Engineer: The target is the ferredoxin subunit of a non-heme iron oxygenase: MAFIEVAKLKDLEPGQAKHVKANNQEIAIFNVDGNIYATTNICLHVGGPLGEGNLEGNTITCPWHGWQYDVINGQCKTIPTFKLQTYKVKIENGKIMVDV

The starting binder is a nanobody, numbered sequentially along its chain: QVQLQESGGGLVQAGGSLRLSCAASGRTSSIDIIGWFRQAPGKEREFVATVSVIAGLIVYADFVKGRFTLSRDNAKNMVYLQMNSLKPEDTAVYYCGALALPPGSSYDDFDMYWGQGTQVTVSS

Folding the sequences together gives this model.
Amino acid sequence: MAFIEVAKLKDLEPGQAKHVKANNQEIAIFNVDGNIYATTNICLHVGGPLGEGNLEGNTITCPWHGWQYDVINGQCKTIPTFKLQTYKVKIENGKIMVDV
Amino acid sequence: QVQLQESGGGLVQAGGSLRLSCAASGRTSSIDIIGWFRQAPGKEREFVATVSVIAGLIVYADFVKGRFTLSRDNAKNMVYLQMNSLKPEDTAVYYCGALALPPGSSYDDFDMYWGQGTQVTVSS
């Protein structure tokens, strides 16, 4: 596991979600009021792209069937039994780094 | 409806290994997510490892830390949990759980189906 640059901080504004890729992992990154979080980009339902969904607060809504997740801890809100893979994030010299 | 049958539990020394098996039957084509959960005495059931069937995405709980591996044999409708480097803290009843869409329902009317559980006991 290692921290890998996936984006520039300036390119992810508060309230935005983005699909990025690192080490063959499909990752979604989220800016929640200046705090950056990362999960898998792959919705647990049928694989919809979470980073292309609608982010409201700390809740991402998948664009395909509307499954919802807490982006901070990965908790599925639609079916609370399940959780997304999350990744550690750090900001280094204006770069978003994800531990994959 | 979906039926799940676990096997492979038992007593093992710390540092040992076990392989759990879950046989799925019934309307298995309706399963969207399947995996493993555990419940220790006096604690709530907790997520261990799941796979999203269509996406092939496997997710592990943080406490797994690379010690467990989920795998599938789709031809046999089997889901496995290979558990290595077992610790006394892993002692629990392990459940196979599946999320499936009931017949004639919309995509947001999923049911959780559970097996009976298999006891894993890790002695020090």

Where does it sit?

Analyst: Every structure and outcome here is computed rather than measured. The site takes in target loop residues Ile42 to Gly47, Ile79 and Thr81 to Gln85, plus strand residues Thr40 and Trp67. All three CDRs reach it, as do the binder's framework residues Phe37 and Trp114. This design is our first baseline.

Engineer: True or false: with S52W, the binder is no longer predicted to bind as well as the baseline.

Analyst: True, and by a wide margin. Ser52 in CDR2 lies against target Leu44 and hydrogen-bonds to its backbone. With tryptophan, no reliable pose emerges, probably because the large ring cannot fit so close to the target loop.

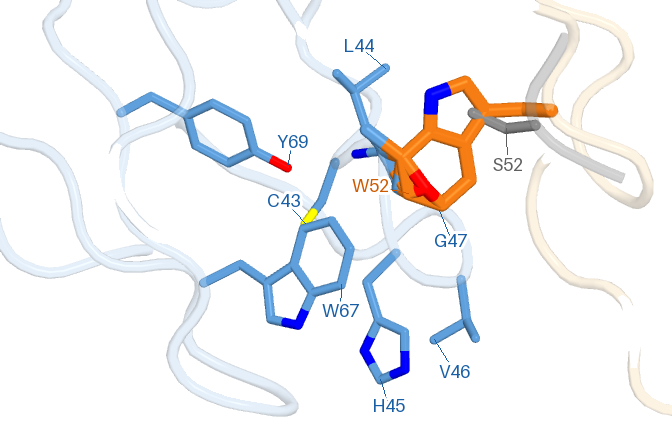
S52W near target Leu44, His45 and Val46, with the old side chain gray, the new one orange and target residues blue. Here and below, any dashes link polar atoms that lie close in one sampled model; the description keeps to bonds found in a majority of the models.

Engineer: What is the expected binding outcome of T50W?

Analyst: Probably greatly diminished binding. Thr50 in CDR2 rests on target Phe82, and the tryptophan variant has no convincing placement. There seems to be little spare room beside that ring.

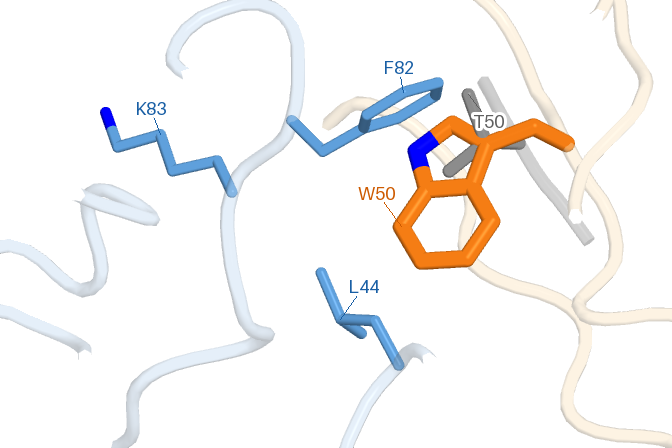
T50W with target Leu44, Phe82 and Lys83.

Engineer: Is the L57H variant's predicted binding stronger or weaker?

Analyst: Neither; about equal, so the baseline stays. Leu57 in CDR2 contacts target Ile42, whereas histidine meets Val46 and Gly47 in a shifted pose. Binder Ser52 loses its hydrogen bond, while binder Asp32 gains one to target His45, which may compensate.

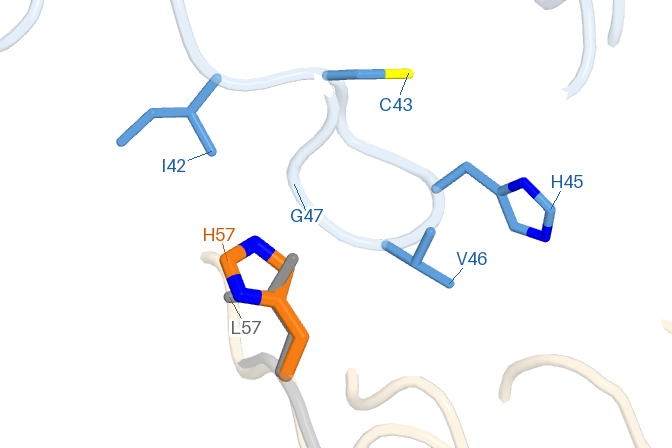
L57H near target Ile42, Val46 and Gly47, with the old binder laid onto the new pose.

Engineer: Would V59Q be expected to disrupt binding?

Analyst: No, binding looks undisturbed. Val59 in CDR2 touches target Gln85. Glutamine instead lies against target Leu44, and its amide hydrogen-bonds to the Cys43 backbone. The binder shifts, again trading its Ser52 bond for one from Asp32. The exchange seems even, and we keep valine.

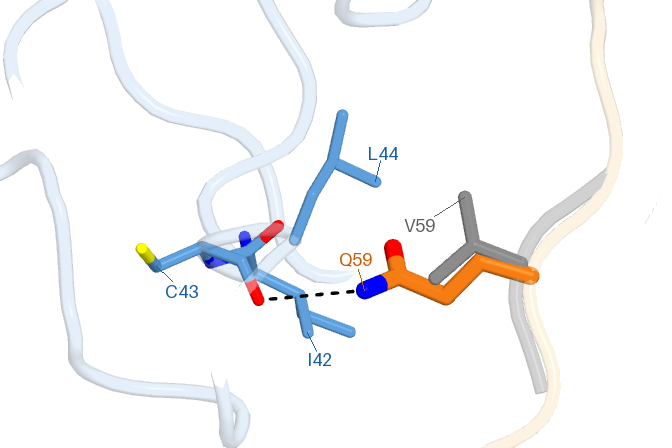
V59Q near target Cys43 and Leu44, with the old binder laid onto the new pose.

Engineer: True or false: D32T lowers predicted binding.

Analyst: False; it binds about as well in the model. At this CDR1 position, aspartate and threonine both just graze target His45. Binder Ser52 loses hold of target Leu44, while binder Ala55 and Val59 pick up target Ile42 and Leu84. The baseline stands.

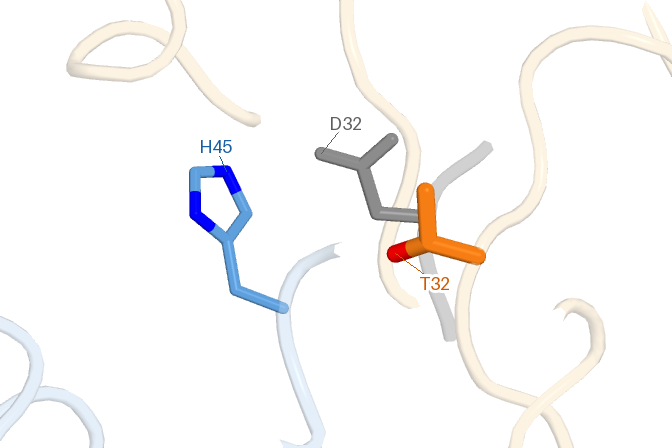
D32T beside target His45.

Engineer: What should we expect from L99V?

Analyst: Probably unchanged binding. Leu99 in CDR3 nestles against target Trp67, Ile79 and Phe82, and the shorter valine loses Trp67. The pose shifts, with new hydrogen bonds from binder Asp32 to target His45 and between the backbones of binder Phe47 and target Thr81. These may offset the loss. Leucine stays.

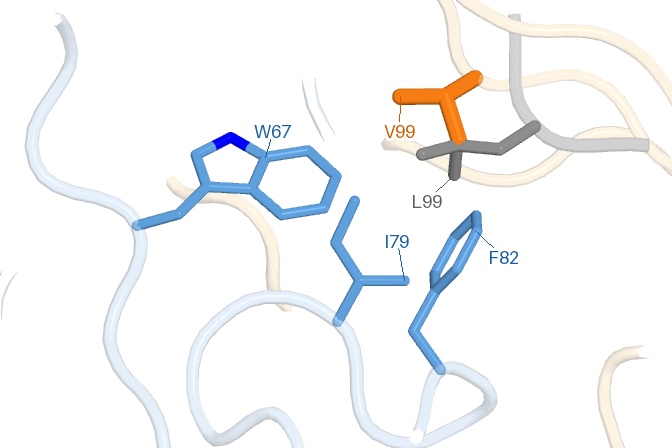
L99V with target Trp67, Ile79 and Phe82.

Engineer: Stronger or weaker in the prediction for D32P?

Analyst: Neither. Proline brushes target His45 as lightly as aspartate does, so the binder's acidic group here appears dispensable in this pose. We keep the baseline.

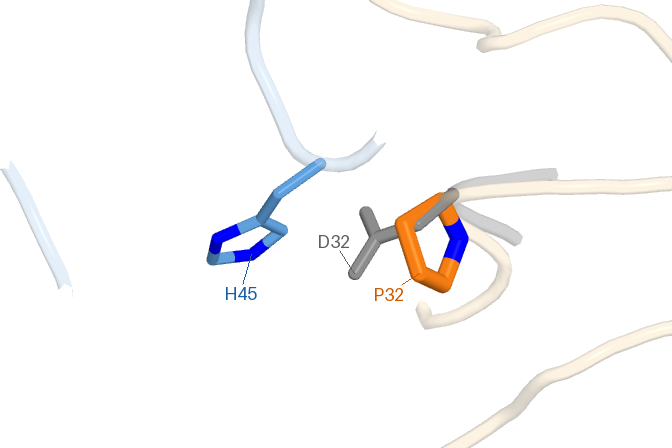
D32P beside target His45.

Engineer: Would Y107D disrupt the modelled binding?

Analyst: No, it looks about the same. Tyr107 in CDR3 only skims target His65, and aspartate makes no lasting contact. Little seems to be lost, and the change is not kept.

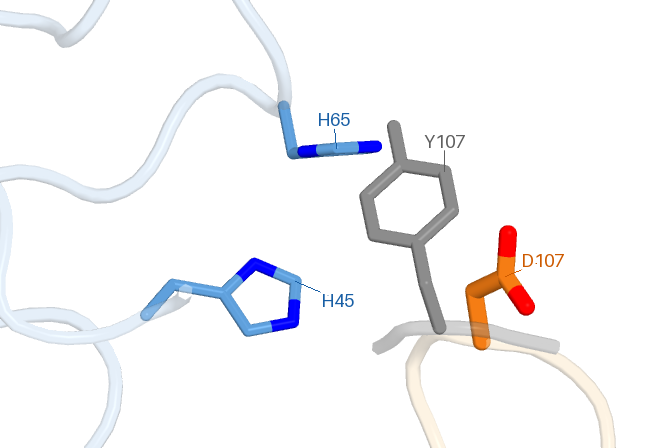
Y107D with target His45 and His65.

Engineer: True or false: with L57D, predicted binding falls short of the baseline.

Analyst: True, far short. Binder Leu57's contact with target Ile42 gives way to no dependable pose at all. Since histidine is tolerated here, the likely problem is a short, negatively charged side chain against a nonpolar surface.

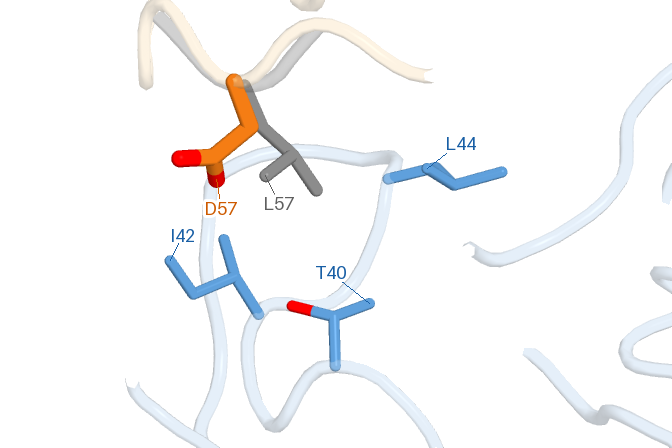
L57D near target Thr40, Ile42 and Leu44, with the variant laid onto the earlier design's pose.

Engineer: What is the expected outcome of I33R?

Analyst: Probably diminished binding. Ile33 in CDR1 sits among target Leu44, Trp67 and Phe82. In a shifted pose, arginine keeps Phe82, touches His45 and hydrogen-bonds to the Leu44 and His45 backbones, but loses the packing on Leu44 and Trp67. Polar bonds apparently do not make up for that hydrophobic fit.

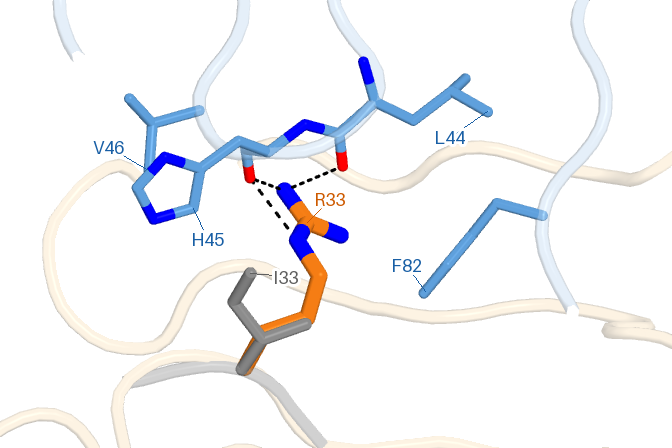
I33R near target Leu44, His45 and Phe82, with the old binder laid onto the new pose.

Engineer: Pick the word for Y107T's predicted binding: stronger or weaker?

Analyst: Stronger, and it becomes the baseline. Threonine gives up tyrosine's faint contact with target His65. The pose shifts: binder Asp32 hydrogen-bonds to target His45, and binder Phe47 meets target Leu44 as Ile33 and Ser52 leave it. Similar shifts bring no gain in other designs, and aspartate at 107 is neutral, so the contacts do not explain this improvement.

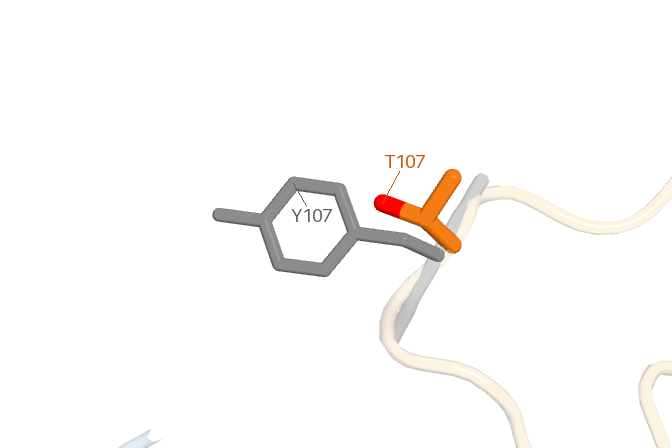
Y107T, with the old binder laid onto the new pose and no target residue close enough to draw.

Engineer: Would adding D32Y be expected to disrupt binding?

Analyst: No, it enhances predicted binding and joins Y107T in the baseline. Binder Asp32's hydrogen bond to target His45 is replaced by tyrosine lying against His45 and Val46. The pose shifts again, returning binder Ile33 and Ser52 to target Leu44 and restoring the Ser52 hydrogen bond. The ring plausibly covers a surface that smaller residues barely reach.

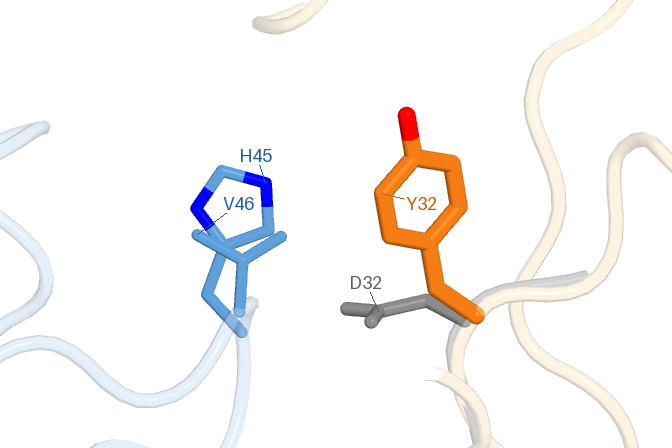
D32Y near target His45 and Val46, with the old binder laid onto the new pose.

Engineer: True or false: S106T weakens predicted binding.

Analyst: False; it is about level. Neither serine nor threonine at this CDR3 position keeps in contact with the target, so serine stays.

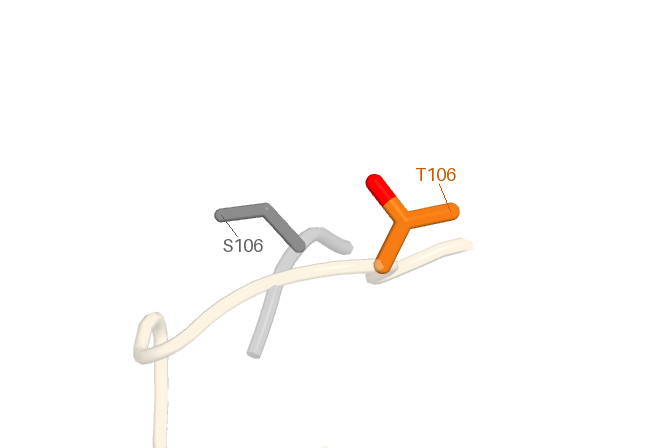
S106T, with no target residue close enough to draw.

Engineer: What outcome is expected for L99E?

Analyst: Probably much poorer binding. Binder Leu99 sits against target Trp67, Ile79 and Phe82, and with glutamate the complex has no trustworthy pose. Burying a charge among those nonpolar side chains is likely to be costly.

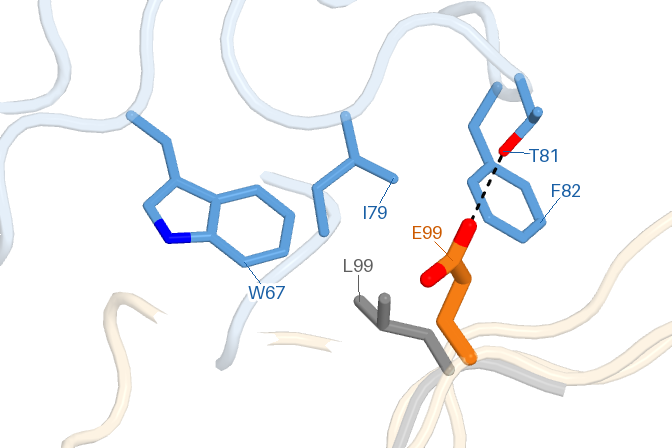
L99E with target Trp67, Ile79, Thr81 and Phe82.

Engineer: Is T50S predicted to be stronger or weaker?

Analyst: Stronger, so it is carried forward with Y107T and D32Y. Serine keeps threonine's contact with target Phe82, and the binder's framework Phe47 now reaches target Lys83. Dropping a methyl group may let the surfaces settle closer, which fits the poor result with tryptophan here.

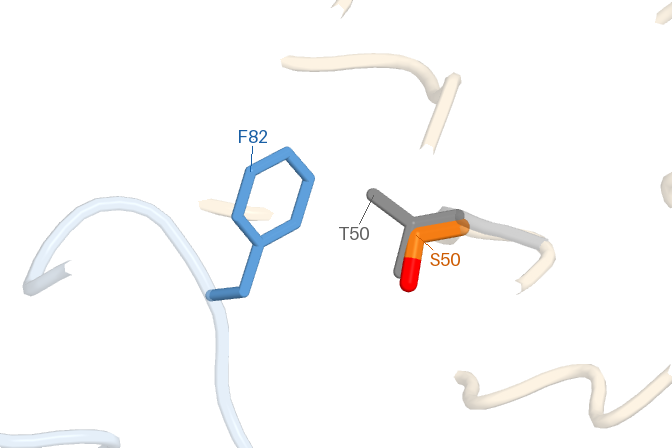
T50S beside target Phe82.

Engineer: Would V59P disrupt binding in the model?

Analyst: Yes, predicted binding drops, and valine stays. Both residues touch target Leu84 and Gln85. Binder Leu57 gains target Thr40 and the backbone of binder Tyr60 bonds to Gln85, but binder Tyr32 loses target Val46. Proline may strain the binder's strand, though the contacts alone leave the cause unclear.

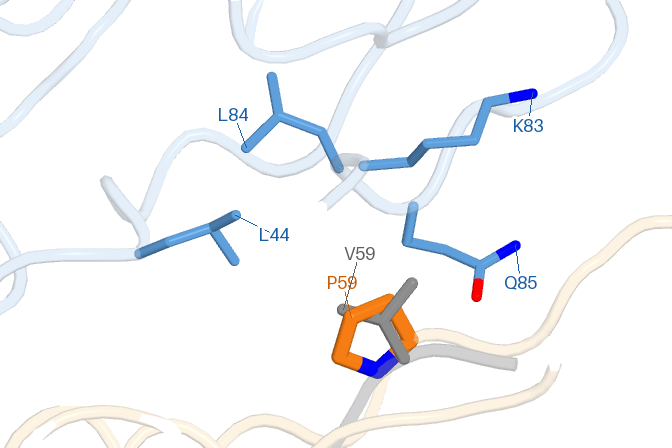
V59P with target Leu44, Lys83, Leu84 and Gln85.

Engineer: True or false: with L99F, expected binding is below the baseline.

Analyst: True. Phenylalanine keeps leucine's contacts with target Trp67, Ile79 and Phe82, but binder Phe110 comes off Trp67. The larger ring may crowd its neighbour out.

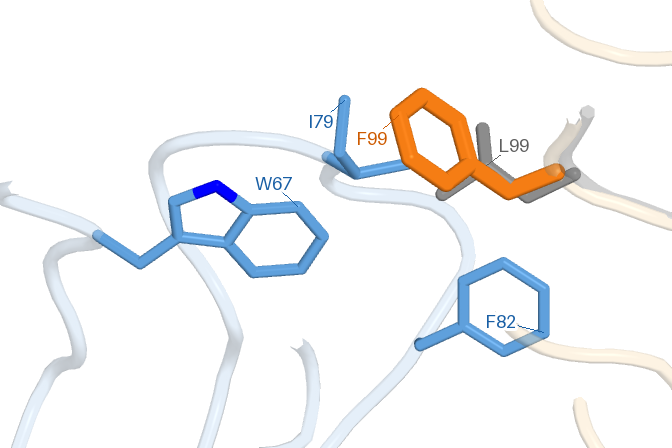
L99F with target Trp67, Ile79 and Phe82.

Engineer: What is expected from L99V on the current baseline?

Analyst: Probably greatly diminished binding, although the same change is neutral in the starting design. Valine again loses target Trp67. Binder Phe110 gains target Ile79, but binder Met112 loses Thr81. This time the pose does not shift, so perhaps nothing makes up for the gap. A tolerated change needs rechecking once other positions differ.

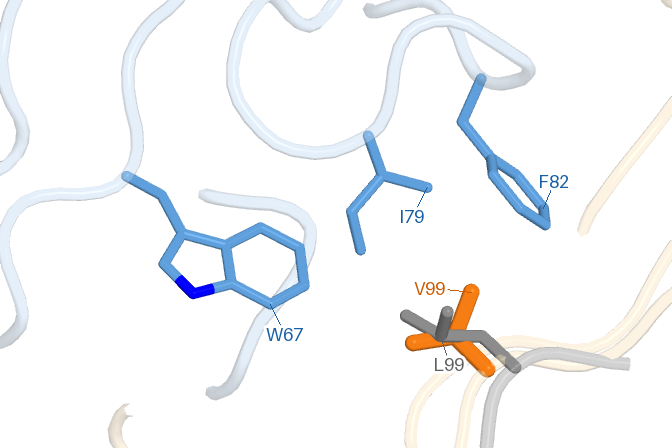
L99V with target Trp67, Ile79 and Phe82.

Engineer: Stronger or weaker predicted binding for I33V?

Analyst: Weaker, so isoleucine stays. At this CDR1 position, valine still touches target Phe82 but loses Leu44 and Trp67. It is one carbon smaller and apparently cannot span the patch.

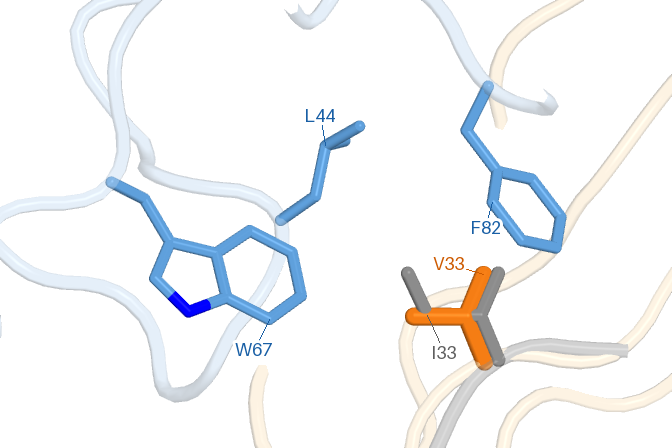
I33V with target Leu44, Trp67 and Phe82.

Engineer: Which design is best overall?

Analyst: The one with D32Y/T50S/Y107T, which has a confidently modelled interface and is predicted to bind far better than the start: QVQLQESGGGLVQAGGSLRLSCAASGRTSSIYIIGWFRQAPGKEREFVASVSVIAGLIVYADFVKGRFTLSRDNAKNMVYLQMNSLKPEDTAVYYCGALALPPGSSTDDFDMYWGQGTQVTVSS

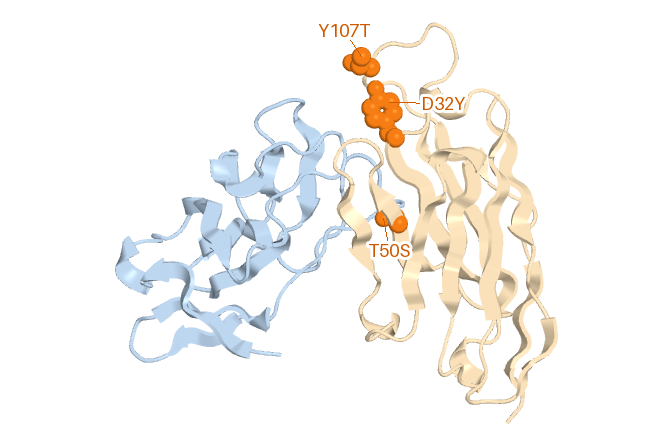
The whole final complex, with the target pale blue, the binder pale orange and the side chains that differ from the start as orange spheres.

Engineer: So what does this target want from a binder?

Analyst: The predictions favor a close nonpolar fit over target Leu44, Trp67, Ile79 and Phe82. Binder Ile33 and Leu99 carry that core, and each does best at its original size. Binder Phe37, Phe47, Phe110, Met112 and Trp114 pack around it, though their contributions are untested.

On the binder, they also favor small residues at 50 and 52, with Ser52 bonding to the target's Leu44 backbone, and tyrosine at 32 over target His45 and Val46. Leu57 and Val59 line the edge, where histidine and glutamine, respectively, are tolerated in the starting design. Threonine at 107 helps without a steady contact of its own.

The things to avoid are tryptophan at 50 or 52, arginine at 33, acidic residues at 57 or 99, proline at 59 and, in the improved binder, shrinking 33 or resizing 99.